Client: My binder covers a patch of exposed strands and a nearby loop on small ribosomal subunit protein bS6, from Alphaproteobacteria.

The target sequence is MSYYESVFITRQELGDKEIEKLIQSLKKVLEKNEASVVSTEFWGLRNLAYKIEKNKKGHYVMIQIEGSGKAIEELERNMRIDENIIRYLSLKIDKISDIPSIMVKKTLENSTYKKQEEDKFMKEKLVKR

The starting minibinder is MSYDIELWVRMRKPDVNPLSVMEEAEKTLRERGIDLSFVFFVSAEIADDGDDAEVLIRARIRR

A model of the two together, with the target as the first chain:
């Protein structure tokens, strides 16, 4: 078993519930391939460095995965065909690290003016709001 | 038509994570004149465990 971090970006028009359904669908794909999601971080709606299919923003989600490279290949195959996912990238890592909450906290403070819906996945690390 | 491209990005170890790798790869591809709207990342692998990391990124360009 290996560990992976996978980031994906969704179309900006998706709502929170649609994003949650997408995450659950991807979790099921991983489970069918004997892998599991160790953690999920919602990094929020962020500006893209460039437009992708008329999107100037996208919802960034990061998941930490325990599984095999085969499971990651299947995950990425599913993400590639999903029209709601505009970008993704996975990295193999040696061990599950701490949640990268600093980046998400700074983004939320700047773009959402203390929106609190993201708190359910951000924890207490968002003290600088 | 579509084709694959491989690129190496170098970054400091504390900065290596999926978001930073993606952003650095996007920057590199833009510097090469590639329209990122047609780019799909296929894989990313960390090749070095020194002070700096080299990340091999495979991307597919679909037009």
């Amino acid at each position: 078993m290996s560990y992976y971090e996978s980031v994906f970006i969704t179309r900006q028009e998706l709502g929170d519930k649609e994003i949650e359904k997408l995450i659950q669908s991807l979790k099921k794909v991983l489970e069918k391939n004997e892998a599991s999601v160790v953690s999920t971080e919602f990094w929020g709606l962020r500006n893209l460095a460039y437009k992708i299919e008329k999107n100037k923003k996208g919802h960034y989600v990061m998941i930490q995965i325990e599984g095999s490279g085969k499971a990651i290949e299947e995950l990425e195959r599913n993400m590639r065909i999903d029209e709601n996912i505009i970008r993704y990238l996975s990295l193999k890592i040696d061990k599950i690290s701490d949640i990268p909450s600093i980046m998400v906290k700074k983004t939320l403070e700047n773009s959402t003016y203390k929106k609190q819906e993201e708190d359910k996945f951000m924890k207490e690390k968002l003290v600088k709001r | 038509m579509s084709y694959d491209i491989e690129l190496w990005v170098r970054m400091r170890k504390p900065d290596v994570n999926p978001l930073s790798v993606m952003e650095e790869a996007e920057k590199t591809l833009r510097e090469r004149g590639i329209d990122l709207s047609f780019v799909f990342f296929v894989s990313a692998e960390i090749a070095d465990d020194g002070d700096d990391a080299e990340v091999l990124i495979r991307a597919r360009i679909r037009r």

Consultant: The structures are computed, and every verdict on binding is a prediction from a modelled interface, not a measurement. Each round's swaps are made in the binder and compared with the parent, the best design so far.

Client: What does F to L at position 41 do?

Consultant: It is predicted to be damaging, and the variant has no reliable placement on the target. In the parent, this strand residue lies against target R87 and L89. Leucine is still hydrophobic, so the ring's broad, flat surface probably matters.

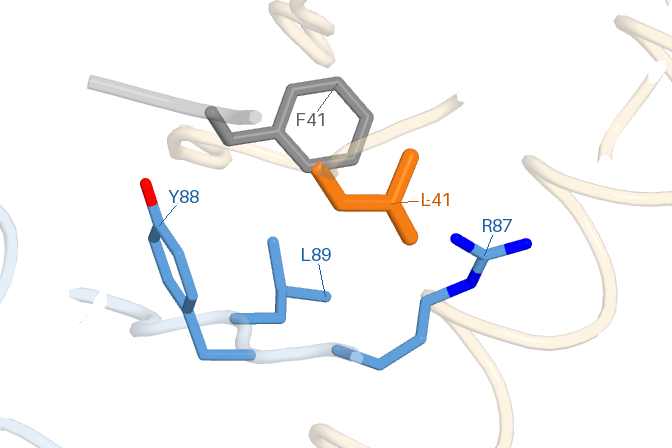
F to L at position 41 near target R87, Y88 and L89, with the old side chain gray, the new one orange and target residues blue. Here and below, any dashes link polar atoms that lie close in one sampled model; a bond that most other predictions lack is treated as absent in the text.

Client: And F to W at position 40, I to S at 46 and V to I at 55?

Consultant: They are predicted to be tolerated, with no real gain, so the parent stays. Binder W40 rests on target R80, where phenylalanine only grazed R87. Serine at 46 gives up faint contacts with target L91 and K92, and position 55 still just brushes L91.

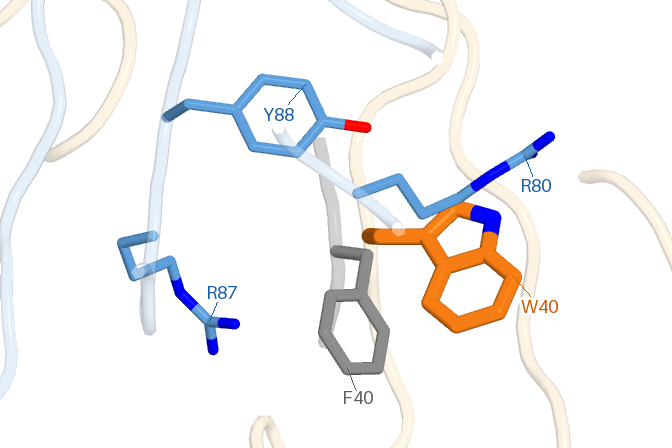
F to W at position 40, with target R80, R87 and Y88.

Client: What about L to V at position 36 with A to I at 44?

Consultant: The modelled interface deteriorates, leaving the binding geometry uncertain. The parent's loop residue L36 touches target Y50 and makes a backbone hydrogen bond to R87, while strand residue A44 meets target L89. Either shortening the first or enlarging the second could spoil the fit.

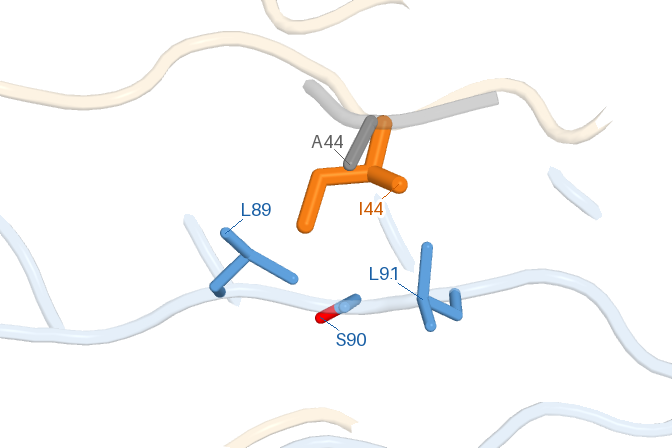
A to I at position 44, overlaid on the parent's pose, with target L89, S90 and L91.

Client: How about S to D at position 37 with F to E at 40?

Consultant: The predicted effect is positive, and this becomes the parent. In the binder's loop, serine only skimmed target K51, I52 and E53; aspartate sits against E53 and hydrogen bonds to its backbone. Binder E40 forms a salt bridge with target R80, offering a complementary charge that neither aromatic residue could. The two swaps share the credit.

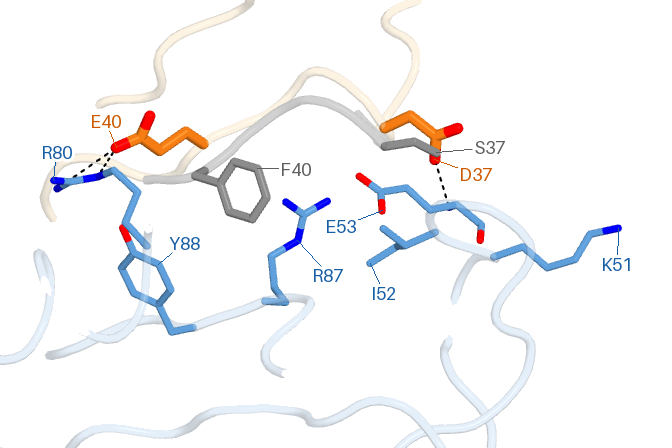
S to D at position 37 and F to E at 40, with target K51, I52, E53, R80, R87 and Y88.

Client: What happens with S to I at position 43?

Consultant: The modelled interface improves, so the swap is kept. This loop serine had no lasting contact, whereas isoleucine nestles against target Y4 and I72. Next door, binder A44 trades target L89 for L91 and gains backbone hydrogen bonds with S90 and K92. The new hydrophobic contact plausibly holds the binder's strand in position to pair with the target's.

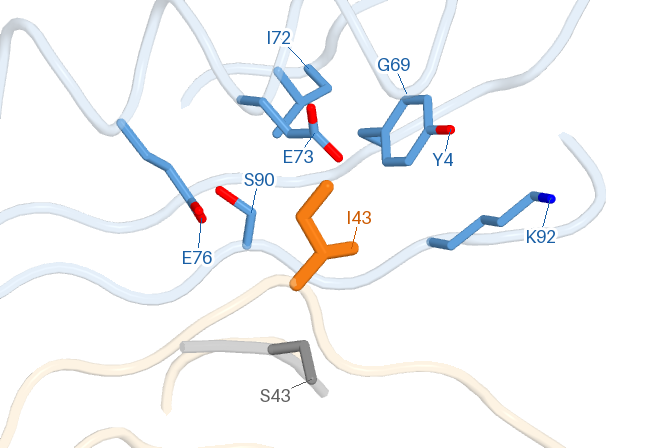
S to I at position 43, with target residues including Y4, G69, I72 and E76.

Client: And L to W at position 36?

Consultant: This is predicted to be severely damaging, and no dependable bound arrangement emerges. Tryptophan may be too bulky to sit by target Y50 while preserving the backbone hydrogen bond to R87 that the parent makes here.

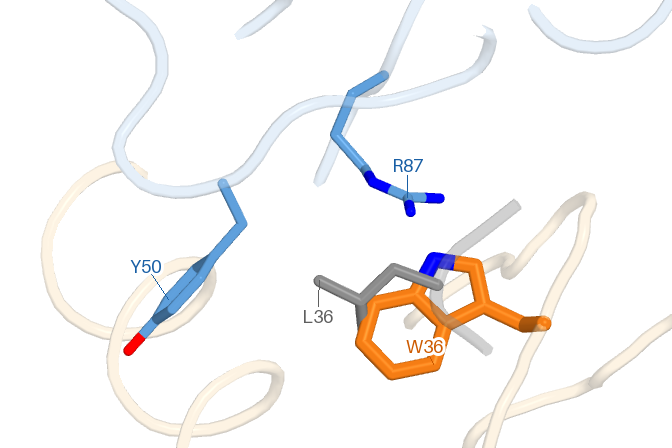
L to W at position 36, overlaid on the parent's pose, with target Y50 and R87.

Client: What of A to F at position 44?

Consultant: The predicted effect is strongly negative, with the binder's placement left in doubt. Alanine lies against target L91 while its backbone pairs with S90 and K92. Such pairing needs a close approach, which a large ring probably obstructs.

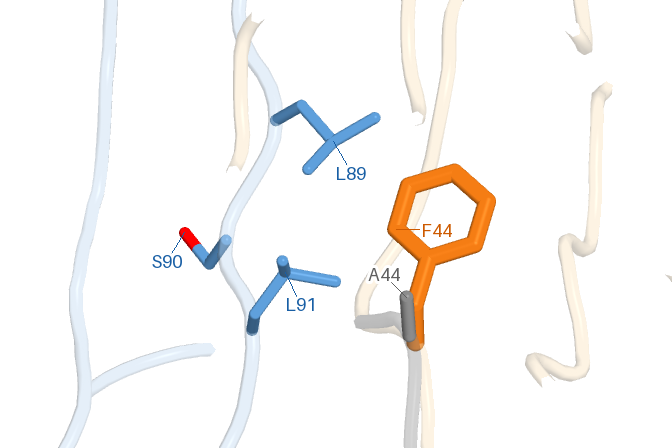
A to F at position 44, with target L89, S90 and L91.

Client: Suppose we take I to Q at position 43 with A to G at 44?

Consultant: The modelled interface deteriorates. Binder Q43 still meets target Y4 and I72 and adds a backbone hydrogen bond to E76. G44 keeps the strand pairing but loses target L91, which binder V21 now contacts. Binder R60 also comes near target R80, a like charge. That repulsion, the polar amide or glycine's flexibility could each contribute.

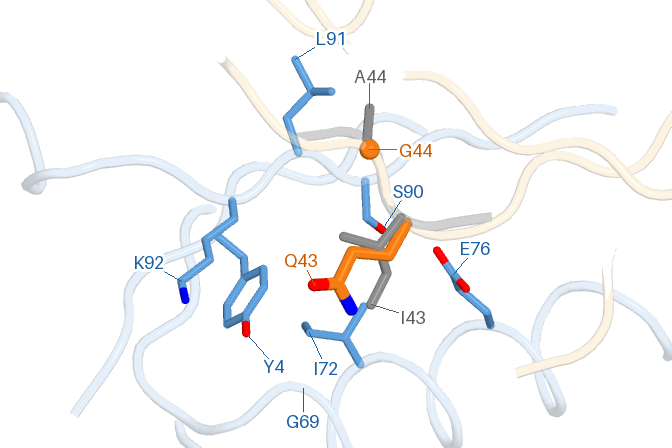
I to Q at position 43 and A to G at 44, with target Y4, G69, I72, E76, S90, L91 and K92.

Client: What about N to V at position 17 with F to E at 41?

Consultant: Together they are predicted to be highly damaging, yielding no trustworthy complex. The parent's loop residue N17 touches target I102, and F41 covers target R87 and L89. Glutamate might suit the arginine but hardly the leucine. That fits the earlier result at 41, though the swap at 17 may contribute.

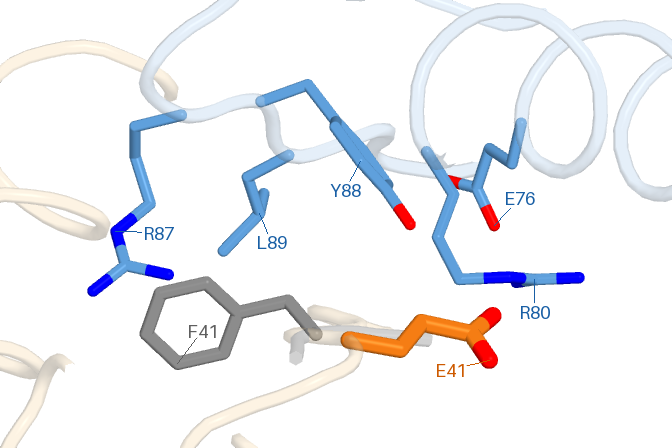
F to E at position 41, overlaid on the parent's pose, with target E76, R80, R87, Y88 and L89.

Client: And S to N at position 20 with K to R at 27?

Consultant: The pair is predicted to be advantageous and carries forward. Both lie in the binder's helix. Position 20 has no stable target contact either way, and 27 leans on target Y50 before and after. Arginine's flat guanidinium group may suit that ring better, but the contacts don't establish the cause.

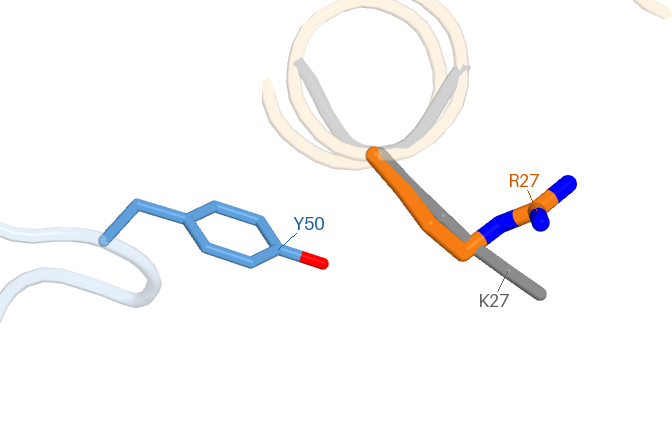
K to R at position 27, with target Y50.

Client: How does E to M at position 23 fare?

Consultant: The modelled interface deteriorates sharply, and the binder finds no convincing position. This helix glutamate rests against target A49 without a salt bridge, so its contacts don't explain so large a loss. The site may prefer a polar side chain.

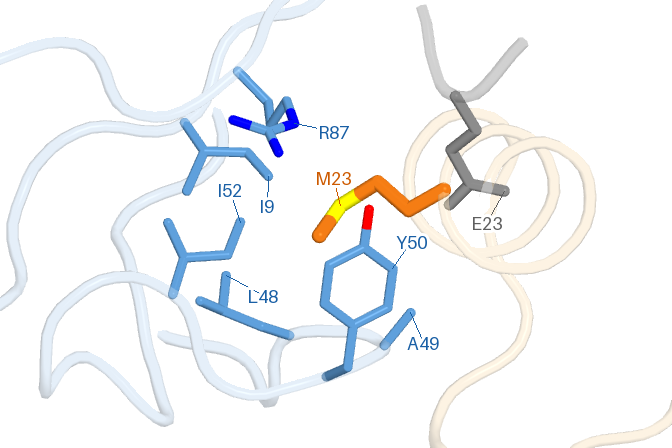
E to M at position 23, with target I9, L48, A49, Y50, I52 and R87.

Client: What about L to F at position 19 with E to K at 26?

Consultant: The predicted effect is heavily negative, with no credible docked structure. In the parent's helix, L19 fits against target W43 and Y60, while E26 touches target Y50 and forms a salt bridge with R87. Lysine would turn that attraction into repulsion, and phenylalanine could crowd the aromatics. Their effects can't be separated.

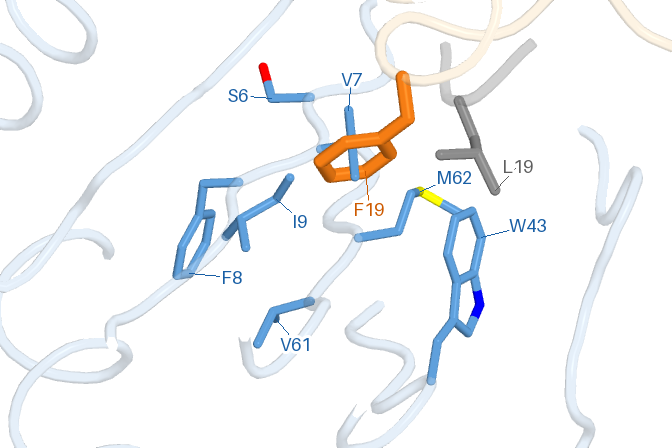
L to F at position 19, overlaid on the parent's pose, with target residues including V7, I9, W43 and M62.

Client: And W to I at position 8, D to E at 15 and I to V at 57?

Consultant: The modelled interface improves, and all three join the parent. Strand position 8 and loop position 15 make no sustained target contact before or after, and binder V57 gains only a glancing touch on target L89. The benefit may be indirect, through the binder's own fold.

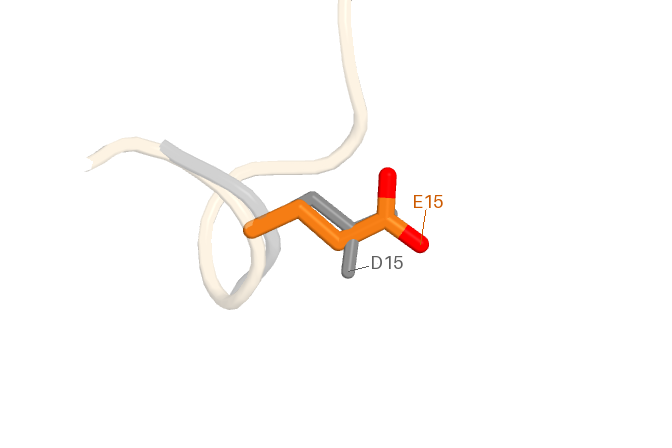
D to E at position 15, with no target residue near enough to draw.

Client: What does P to E at position 14 with V to E at 42 do?

Consultant: It is predicted to be very damaging. Of these two loop residues, E14 newly brushes target I102, and position 42 shifts its light contact from target E76 and S90 to L89. Binder I43 leaves target Y4 and G69 for L89, M22 exchanges V7 for Y88, and P18 gains L89. The binder appears to slip out of its seat.

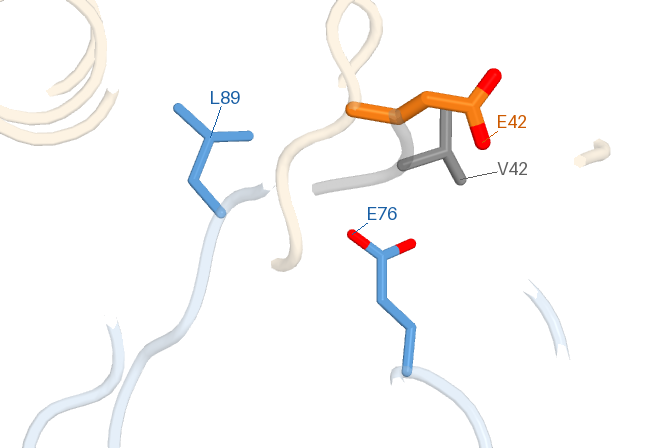
V to E at position 42, with target E76 and L89.

Client: And D to E at position 48?

Consultant: That is predicted to be tolerated, with essentially no change, and the parent stands. Neither acid at this strand position holds a contact with the target.

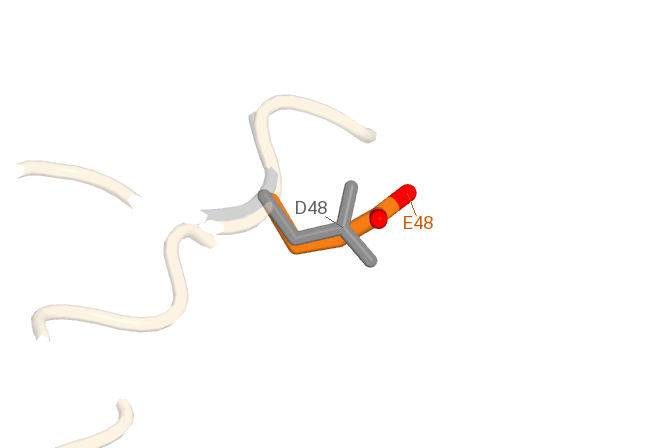
D to E at position 48, with no target residue within drawing distance.

Client: What about D to E at position 4 with V to E at 42?

Consultant: The modelled interface deteriorates greatly. Strand position 4 stays clear of the target, while binder E42 grazes target E76 and L89. Binder E23, R27 and F41 lose target A49, Y50 and L89 respectively, and P18, M22 and I43 gain the same contacts as in the other E42 round. This points to the shared swap, perhaps through repulsion from target E76, though it never appears alone.

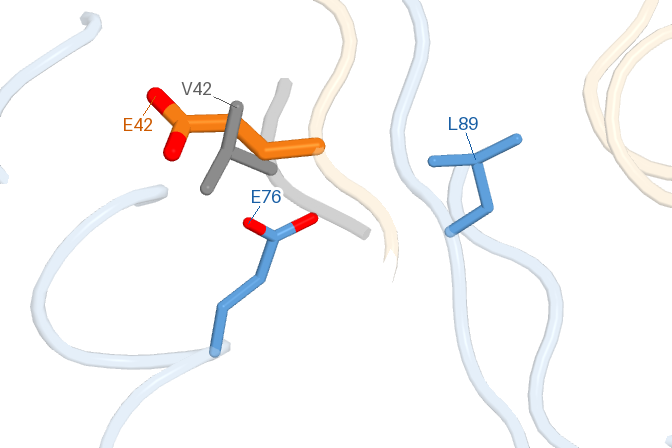
V to E at position 42, beside target E76 and L89.

Client: How about P to E at position 14 with L to A at 19?

Consultant: The predicted effect is negative. Binder A19 keeps target W43 but no longer reaches Y60, and E14 again skims target I102. Binder M22 moves from target V7 to I9, I43 loses G69, and R62 loses its salt bridge with E53. Alanine probably underfills the aromatic patch, although removing the rigid proline may also matter.

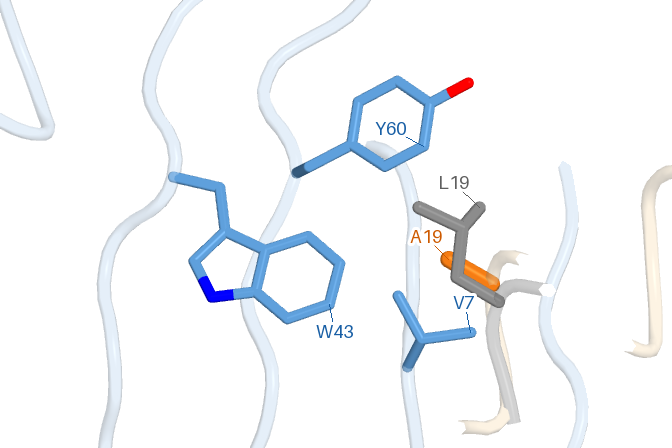
L to A at position 19, with target V7, W43 and Y60.

Client: And I to D at position 46?

Consultant: This is predicted to be damaging. Isoleucine lightly touches target K92, and aspartate makes no steady contact despite the opposite charge. Serine was tolerated here alongside other swaps, so the lost touch is an unlikely explanation. Aspartate may instead unsettle the binder's strand.

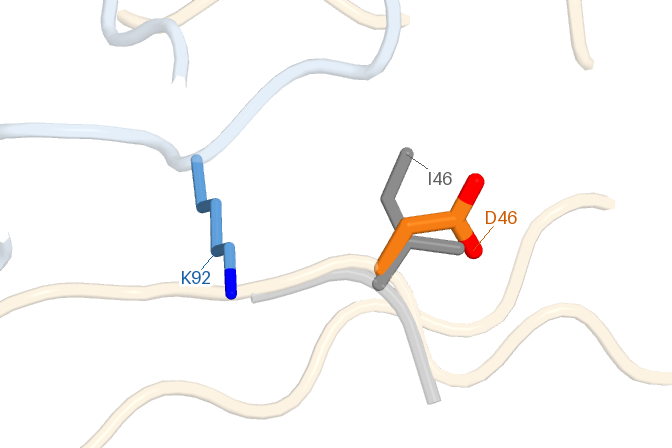
I to D at position 46, with target K92.

Client: Which design comes out best overall?

Consultant: The one carrying I8, E15, N20, R27, D37, E40, I43 and V57. Its interface is confidently modelled and predicted to be far better than the starting one.

Its sequence is MSYDIELIVRMRKPEVNPLNVMEEAERTLRERGIDLDFVEFVIAEIADDGDDAEVLVRARIRR

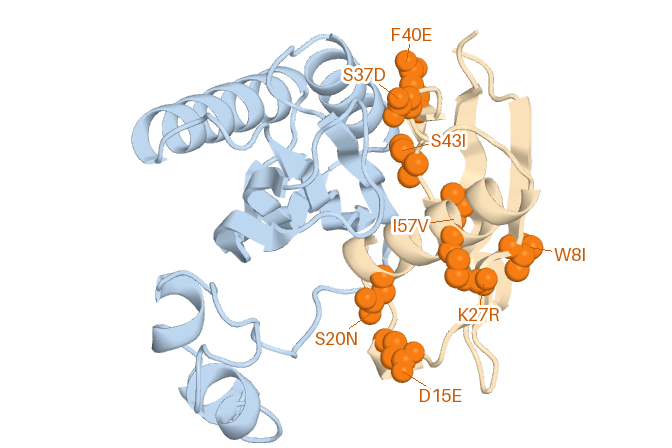
The whole final complex, with the target pale blue, the binder pale orange and side chains that differ from the start as orange spheres.

Client: So what does this target want from a binder?

Consultant: The predictions favor well-fitted hydrophobic side chains over its strands: binder P18, V21 and M22 across the patch around target V7 and L89, L19 against W43 and Y60, and F41 over R87 and L89. They favor isoleucine at 43 against target Y4 and I72, followed by a small alanine whose backbone pairs with S90 and K92.

Around that core, they favor binder L36 and R27 on target Y50, E23 beside A49, acids at 26 and 40 facing R87 and R80, and D37 bonding to the backbone of E53, though several of these were only changed in combination. They disfavor large rings at binder positions 36 and 44, leucine at 41, methionine at 23, aspartate at 46 and, less certainly, acids at 41 and 42 or a positive charge at 26.